# An antibody Fv against a bacterial Smr domain

The starting design is an antibody Fv that sits across a helix and neighbouring loops of a bacterial Smr domain-containing protein. Its heavy chain gathers around the end of the helix, while its light chain reaches a second helix and the C-terminal tail. All structures and binding outcomes here are computed predictions, not assay results.

Target: MKLKLNVYPMIPDMDEKLAEIIQKAVDNRAKIVEIAYGEAADNVKKRILNFLRKKDICKLYSRLEKTDKGWGRIYVHFRWED

Starting design: VH: EVQLVQSGAEVKKPGASVKVSCKASGYTFTGWALYWVRQAPGQGLEWIGEINPENGITNFNEKFKSRATLTVDTSTSTAYLELSSLRSEDTAVYYCARGVVGEYWGQGTLVTVSS VL: DIQMTQSPSSLSASVGDRVTITCKASQNIKIRVAWFQQKPGKAPKGLIRSASNRFSGVPSRFSGSGSGTDFTLTISSLQPEDFATYYCQQYPSNRVTFGQGTKVEIK

Predicted structure:
């Protein structure tokens, strides 16, 4: 299962929505969450990364994949096997 | 506002089948997996399986895989558990729940299997 | 299959007591544990997910801890409404397993 959250250009309650999509991924055992920030300002990307790097959040996923060129996206990868 | 409403109690004979429904409301039905759990009288919780309503993909407890069928009707936001070849050991309350950690549960459906 | 061994199977306690319930997984499941409360004739109610994260509306007297194979649910000051059966649940793969349950009874 793959989940998506579009925060472009900036959404209200972003940290709450980020928490929701990560918990939804856990509840559904999703493999990937795509967080699209598009052409948003650099502070939006930083805010997403700061949220994902919190100790209680980073334990929930296995790795991050970032795209710095084109339409900005952060992929949160989960591993449910092994 | 999230609600899971299950069908009424059933009484079945050994060898029959039962189909339990779980009607969802208050959320986007296809956005969340549905889980089926049962509890025999005086016993603990036992996972039966799960279904992704978006694509119909299922996972089962191996114990039930040969006898259980999970389906959904997205037009009515309803999930179904069908259990065939019933035995007296299948007497239990059957629950549906939303998401693997079960934040929201149906009220349960008592299925009694007796001769 | 990953098994969850829950202990104790039952306990007697008084209002105000600190109650500790443990679950042990047969292999490393990281923090992929949830805890549930169930009262007689009712559906289970979620308390904690991901080992330590309370569901919305769950009182702060409920806390969870652990990582790997050993997990703990703690009720810091038992209230009259907390007499129930508690279950742990693991979900590290495409399977779900519950502990056997712990009945918390009034002393």
């Amino acid at each position: 299962m793959k989940l998506k959250l579009n925060v472009y250009p900036m959404i209200p309650d972003m940290d709450e929505k980020l928490a929701e999509i990560i918990q939804k991924a856990v509840d559904n055992r999703a493999k990937i969450v795509e967080i699209a920030y598009g052409e948003a300002a650099d502070n939006v990307k930083k805010r997403i990364l700061n949220f994902l790097r919190k100790k209680d959040i980073c334990k929930l996923y296995s790795r991050l994949e970032k795209t710095d060129k084109g339409w900005g996206r952060i992929y949160v990868h989960f591993r449910w096997e092994d | 506002e999230v609600q899971l409403v299950q069908s009424g109690a059933e009484v079945k004979k050994p060898g029959a089948s039962v189909k339990v429904s779980c009607k969802a409301s208050g959320y986007t039905f296809t956005g969340w997996a549905l889980y089926w759990v049962r509890q025999a009288p005086g016993q603990g919780l036992e996972w039966i399986g799960e279904i992704n309503p978006e694509n119909g993909i299922t996972n089962f407890n191996e114990k039930f895989k040969s006898r259980a069928t999970l389906t959904v009707d997205t037009s009515t936001s309803t999930a179904y558990l069908e259990l065939s070849s019933l035995r007296s050991e299948d007497t239990a309350v059957y629950y549906c729940a939303r998401g693997v950690v079960g934040e929201y549960w149906g009220q349960g459906t008592l299925v009694t299997v007796s001769s | 299959d990953i098994q969850m061994t829950q202990s104790p199977s039952s306990l007697s306690a008084s209002v105000g007591d600190r109650v500790t319930i443990t679950c042990k997984a047969s292999q490393n499941i990281k923090i992929r544990v949830a805890w549930f409360q169930q009262k007689p004739g009712k559906a289970p109610k979620g308390l904690i997910r991901s080992a330590s994260n309370r569901f919305s509306g769950v009182p702060s007297r409920f806390s969870g801890s652990g990582s790997g194979t050993d997990f703990t649910l703690t009720i810091s000051s038992l209230q009259p409404e907390d007499f129930a059966t508690y279950y742990c649940q693991q979900y590290p793969s495409n399977r779900v397993t519950f502990g056997q349950g712990t009945k918390v009874e009034i002393k």

Numbering runs sequentially along each chain rather than following an antibody scheme. The heavy chain meets target K24, D27, N28 and R29, including a salt bridge from heavy-chain E50 to R29. The light chain meets target Q23, V26, R29, K59, R79 and W80.

## 1. Heavy-chain Y35R and light-chain R95E

Heavy-chain Y35, in CDR-H1, has no steady target contact, while light-chain R95, in CDR-L3, hydrogen-bonds through its backbone to target R29. Carrying both swaps, the binder is predicted to bind less well than the starting design. Its pose is too uncertain to show why.

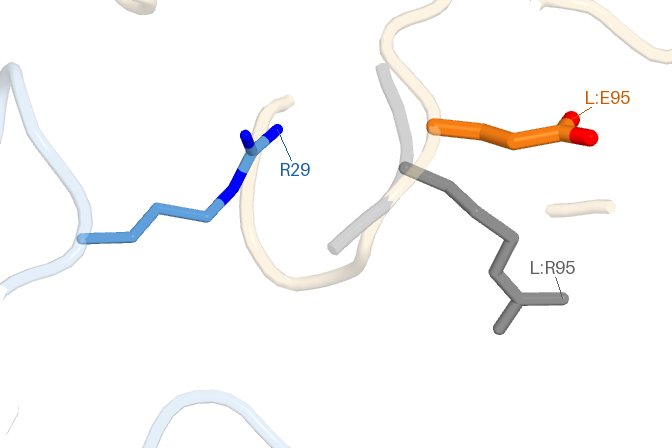
Light-chain R95E beside target R29, with the old side chain gray, the new one orange and the target blue. Throughout, dashed lines are the polar contacts of just the one model drawn; the text goes by what most predictions agree on, which may be fewer bonds.

## 2. Heavy-chain E54M and G99L

E54, in CDR-H2, grazes target M1, and G99, in CDR-H3, grazes target D27. In this variant, predicted recognition is poorer than in the starting design. No reliable pose emerges. Leucine may crowd a site suited to glycine, but neither swap is tested alone.

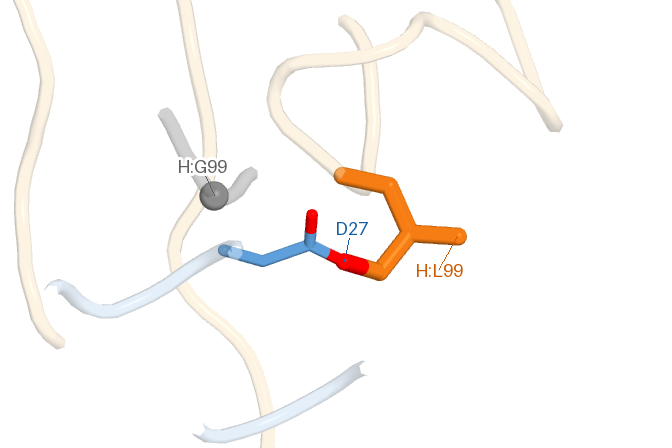
Heavy-chain G99L beside target D27.

## 3. Light-chain S93Q

The backbone of S93, in CDR-L3, hydrogen-bonds to target R29 and the backbone of W80. Glutamine has essentially no net effect on predicted binding. The placement is uncertain, so whether those bonds survive is unknown.

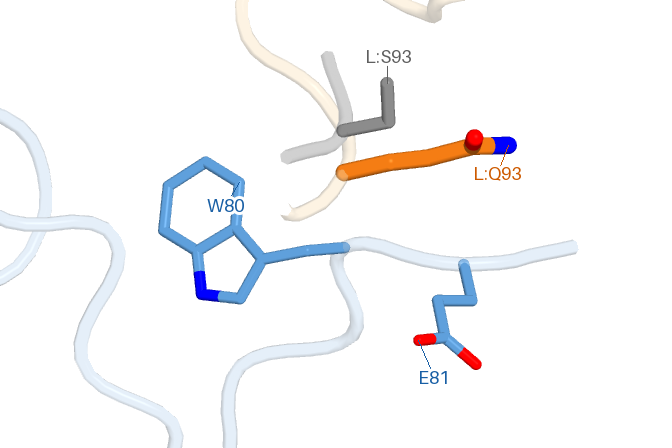
Light-chain S93Q with target W80 and E81.

## 4. Light-chain K30R

K30, in CDR-L1, makes no lasting target contact. Following the swap, the target is expected to be bound about as well as before. Arginine only brushes target K59, Y61 and R79, suggesting a peripheral position, and light-chain Y91 adds packing on target W80.

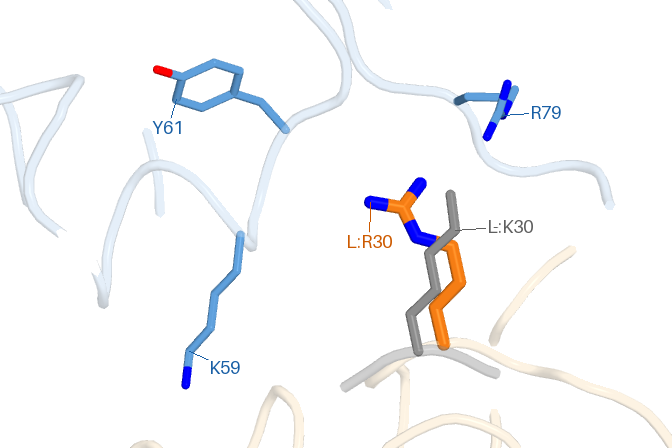
Light-chain K30R with target K59, Y61 and R79.

## 5. Heavy-chain V100T and light-chain N94M

Heavy-chain V100, in CDR-H3, rests against target D27 and R29 and shares a backbone hydrogen bond with D27. Light-chain N94, in CDR-L3, skims target R29 and E81. Carrying both swaps, the binder is about unchanged in predicted binding.

Threonine keeps the backbone bond and trades packing on D27 for another hydrogen bond. Methionine's backbone bonds to R29 and E81. Extra hydrogen bonds may bring little when they merely replace bonds to water.

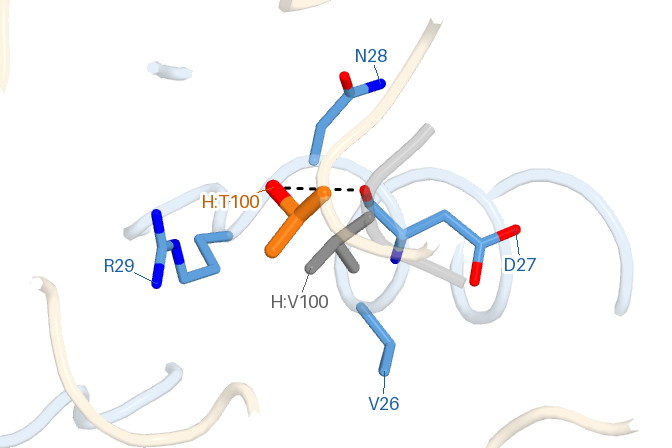
Heavy-chain V100T with target V26, D27, N28 and R29.

## 6. Light-chain R32Y and N94R

R32, in CDR-L1, lies against target W80 and hydrogen-bonds to the backbone of R79, while N94 skims target R29 and E81. Modelled recognition roughly equals that of the starting design.

Tyrosine preserves the W80 packing and bonds instead to the backbone of target L60, plausibly an even exchange. R94 forms a backbone bond with target E81, and the backbone of light-chain Y91 gains one to target R29.

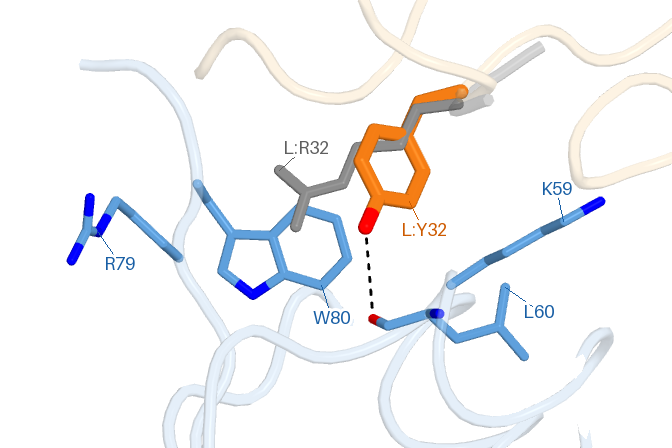
Light-chain R32Y with target K59, L60, R79 and W80.

## 7. Heavy-chain A33K

A33, in CDR-H1, hydrogen-bonds through its backbone to target N28. With lysine here, predicted binding is enhanced, and this becomes the best design so far.

K33 keeps that bond, packs against target M1 and N28, and adds a hydrogen bond to the backbone of N28. Its length probably explains the gain: the hydrocarbon stem covers surface that alanine cannot reach, and the amino tip finds a polar partner.

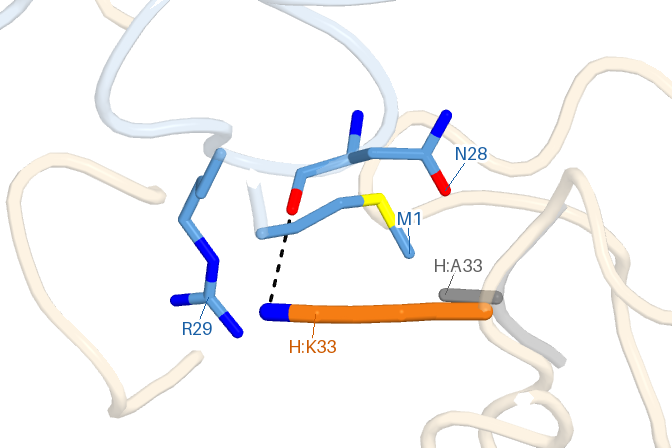
Heavy-chain A33K with target M1, N28 and R29.

## 8. Heavy-chain G31D and light-chain P92N

Heavy-chain G31, in CDR-H1, now only grazes target K24 and N28. Light-chain P92, in CDR-L3, shares a backbone bond with target E81. Following these swaps, the target is predicted to be bound far better than by the best design so far, and both are carried forward.

D31 packs and forms a salt bridge with target K24, and its backbone bonds to N28. N92 retains the E81 bond; light-chain N94 gains one too, while light-chain R95 loses its bond to target R29. Charge pairing is an attractive explanation, but removing proline may also let CDR-L3 settle, and the effects cannot be separated.

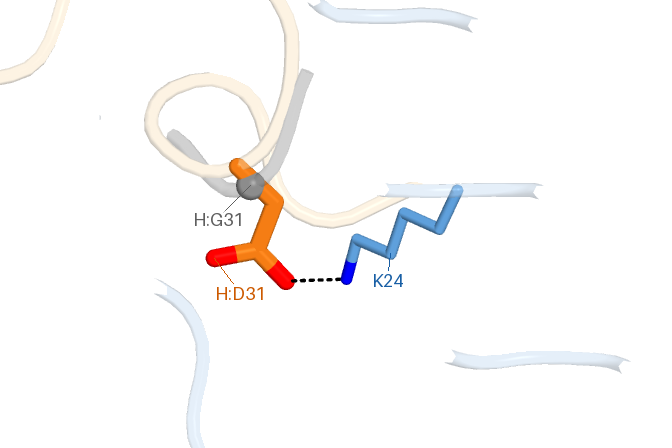
Heavy-chain G31D beside target K24.

## 9. Heavy-chain W32Q and light-chain N94Y

Heavy-chain W32, in CDR-H1, covers target K24, D27 and N28. Light-chain N94 bonds to the backbone of target E81 and touches D82. Carrying both swaps, the binder is impaired in predicted binding relative to the best design so far.

Q32 offers just a hydrogen bond to N28, and heavy-chain D31 and K33 each lose a contact. Y94 spreads over target R29 and W80 through D82. Lost aromatic packing on the helix may outweigh this, although tyrosine could itself be unfavorable.

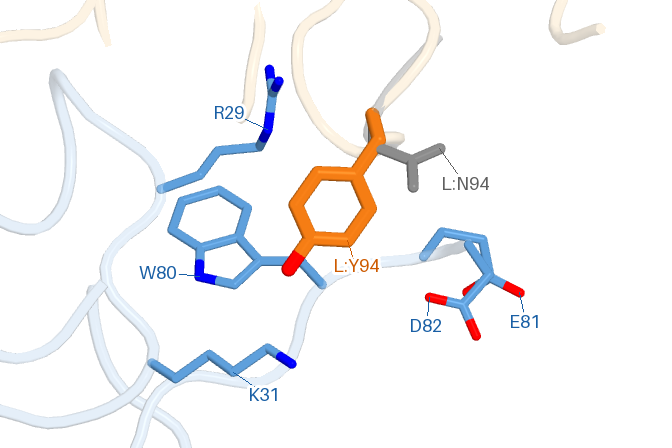
Light-chain N94Y with target R29, K31, W80, E81 and D82.

## 10. Light-chain N92R and N94T

Both asparagines share backbone bonds with target E81, and N94 also touches D82. Predicted recognition is poorer than in the best design so far.

R92 gains a salt bridge to E81 but approaches the like charge of target R79, and T94 gives up D82. Light-chain R32 shifts its bond from target R79 to L60, and heavy-chain K33 loses packing on target N28. Repulsion and rearrangement may cost more than the bridge returns.

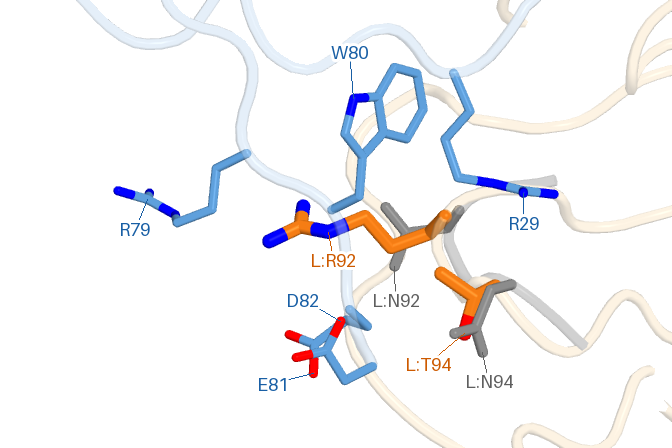
Light-chain N92R and N94T with target R29 and R79 through D82.

## 11. Light-chain K30R in the current background

K30 now grazes target R79. The swap leaves computed binding about level with the best design so far. Arginine again makes only glancing contacts, apparently too faint to matter.

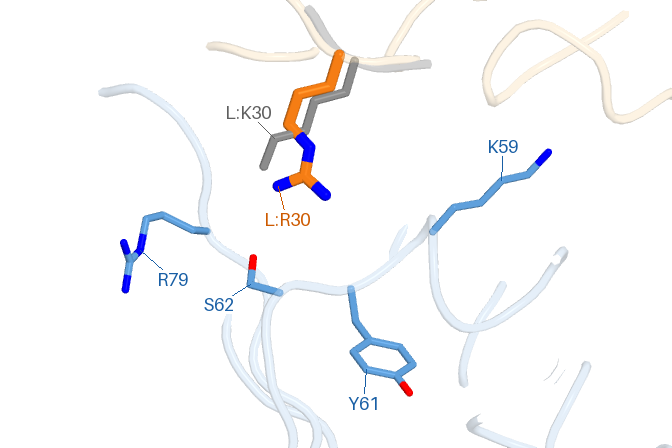
Light-chain K30R with target K59, Y61, S62 and R79.

## 12. Heavy-chain D31Q and light-chain R49M

Heavy-chain D31 pairs with target K24. Light-chain R49, a framework residue, rests on target Q23 and here forms a salt bridge with D27. Following both swaps, the target is expected to be bound far worse than by the best design so far.

Q31 still hydrogen-bonds to K24 and M49 packs on Q23 and V26, but both salt bridges disappear. Heavy-chain W32 and K33 also lose some packing, and new hydrogen bonds elsewhere do not compensate. Charge pairing along the helix probably matters, though each bridge's share is unknown.

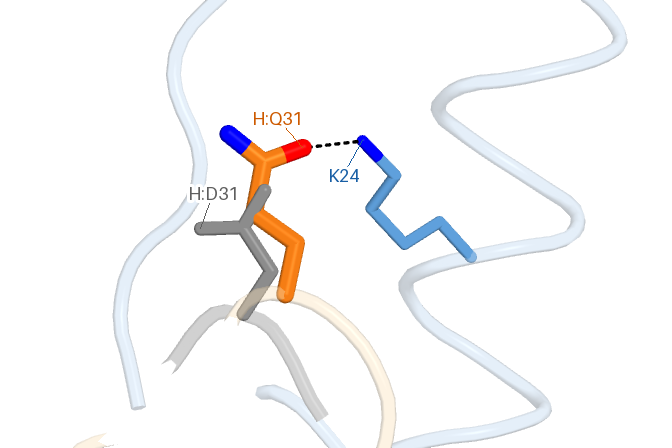
Heavy-chain D31Q beside target K24.

## 13. Light-chain S50Q

S50, in CDR-L2, lightly touches target Q23, V26 and L60. Carrying glutamine, the binder is essentially unchanged in predicted binding. Q50 hydrogen-bonds to Q23 and leans on L60, perhaps gaining only enough to pay for ordering a flexible side chain.

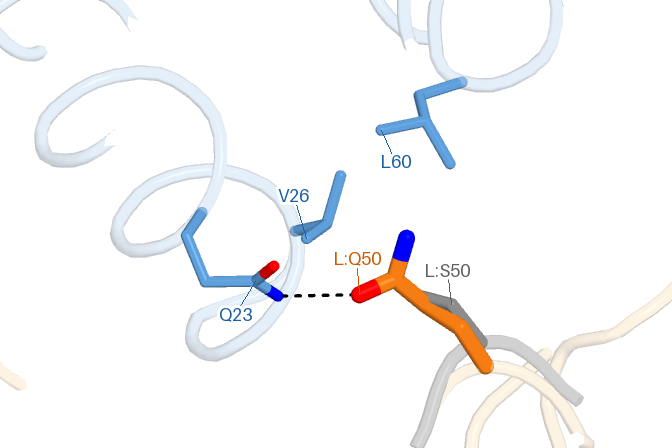
Light-chain S50Q with target Q23, V26 and L60.

## 14. Heavy-chain W32Y and V100S

W32 covers target K24, D27 and N28, while V100 packs along D27 through R29. Modelled recognition roughly equals that of the best design so far.

Y32 retains K24 and N28. S100 keeps the backbone bond to D27 and both touches and hydrogen-bonds to R29. A smaller ring and a small polar residue seem sufficient in combination.

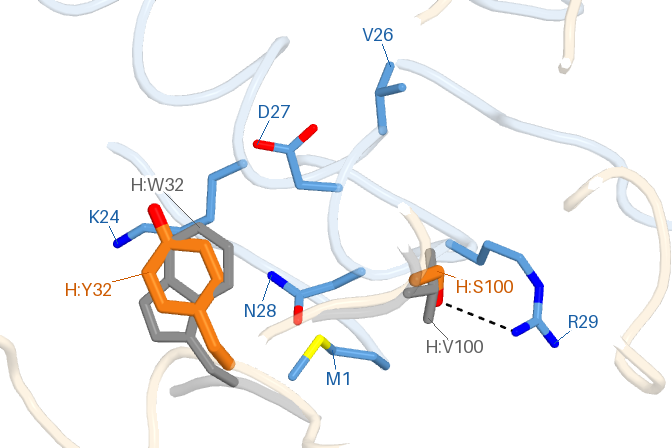
Heavy-chain V100S and W32Y with target M1, K24 and V26 through R29.

## 15. Heavy-chain V101H and light-chain Q27R

Heavy-chain V101, in CDR-H3, rests on target D27, and light-chain Q27, in CDR-L1, grazes target E81. The pair of swaps has little net effect on predicted binding.

Histidine adds a hydrogen bond to D27, and arginine a salt bridge to E81. These gains may be offset as heavy-chain W32 and V100 lose packing on target N28 and light-chain N53 releases target Q23.

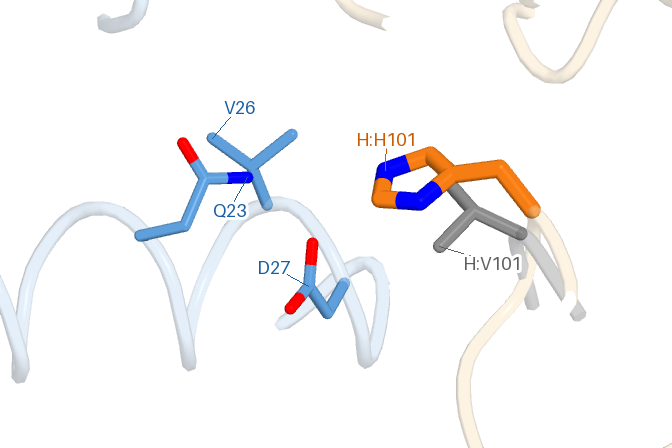
Heavy-chain V101H with target Q23, V26 and D27.

## 16. Light-chain N53F

N53, in CDR-L2, hydrogen-bonds to target Q23. Following the swap, the target is expected to be bound about as well as by the best design so far. Phenylalanine instead lies against target D56, K59 and L60, while heavy-chain D31 loses its bond to target N28. Packing appears to replace hydrogen bonding evenly.

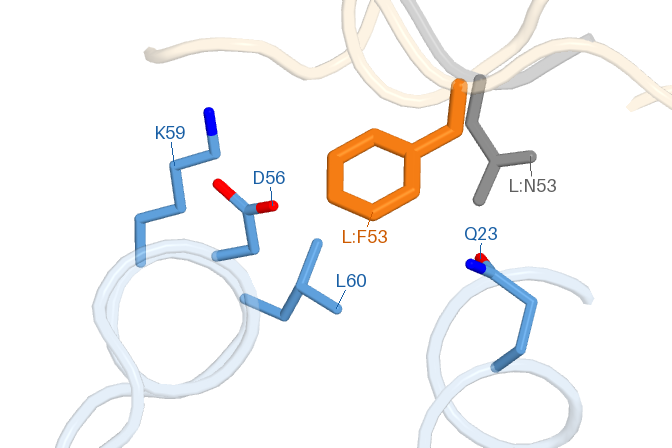
Light-chain N53F with target Q23, D56, K59 and L60.

## 17. Light-chain S50N and N94V

S50 lightly touches target Q23, V26 and L60, while N94 meets target E81 and D82. Carrying both swaps, the binder improves in predicted binding and becomes the best design so far.

N50 hydrogen-bonds to Q23 and packs on L60. V94 keeps the E81 backbone bond, leaves D82 and adds a backbone bond to target R29. Heavy-chain W32 and V100 lose packing on target N28. Light-chain Q50 and M94 made similar contacts without benefit, so contacts alone do not explain the gain, and neither swap can claim it.

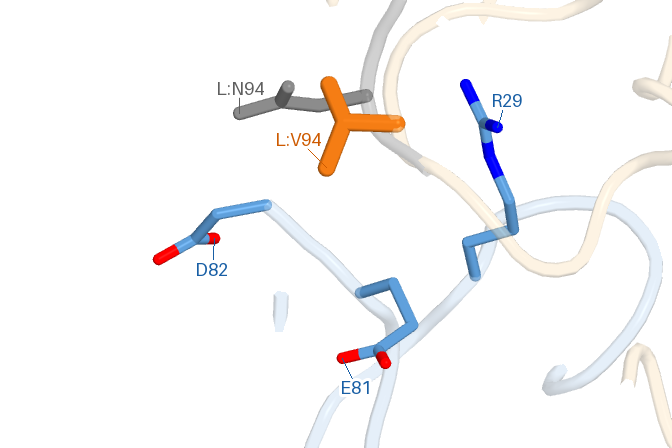
Light-chain N94V with target R29, E81 and D82.

## 18. Light-chain Y91K

Y91, in CDR-L3, packs against target V26. In the lysine variant, predicted recognition is far poorer than in the best design so far.

K91 bonds to the backbone of V26 and forms a salt bridge with target D27, as does light-chain R49. These polar gains probably cannot repay the loss of a ring against valine and the cost of stripping water from a charge.

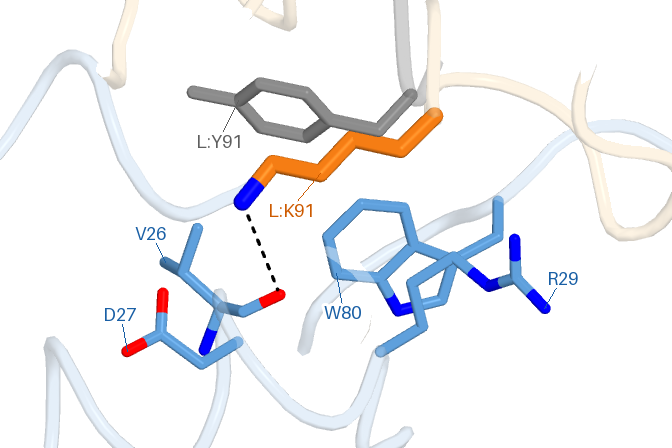
Light-chain Y91K with target V26, D27, R29 and W80.

## What this target wants

The best design overall is design 17, carrying heavy-chain G31D and A33K and light-chain S50N, P92N and N94V. It has a confidently modelled interface and is predicted to bind far better than the start.

Final design: VH: EVQLVQSGAEVKKPGASVKVSCKASGYTFTDWKLYWVRQAPGQGLEWIGEINPENGITNFNEKFKSRATLTVDTSTSTAYLELSSLRSEDTAVYYCARGVVGEYWGQGTLVTVSS VL: DIQMTQSPSSLSASVGDRVTITCKASQNIKIRVAWFQQKPGKAPKGLIRNASNRFSGVPSRFSGSGSGTDFTLTISSLQPEDFATYYCQQYNSVRVTFGQGTKVEIK

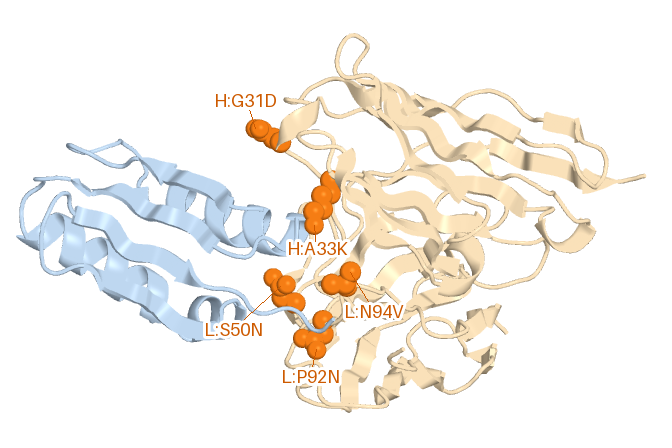
The final complex, with the target pale blue, the binder pale orange and the changed side chains as orange spheres.

The predictions favor a close grip on target Q23 through R29. On the heavy chain, that means an acid at 31 facing K24, an aromatic at 32, and lysine at 33 reaching M1 and N28. Heavy-chain E50 pairs with target R29, and heavy-chain 100 tolerates small polar residues that keep the backbone bond to target D27.

On the light chain, the predictions favor tyrosine at 91 against target V26 and keeping arginine at 49. Asparagine at 50 meets target Q23 and L60, while N92 and V94 hold target E81 through their backbones, although each was introduced with another swap.

The changes to avoid are those that trade aromatic packing for polar contacts, remove both charge pairs along the helix, or put positive charge at light-chain 92 near target R79. An added salt bridge or hydrogen bond often brings no predicted gain, especially when existing contacts give way.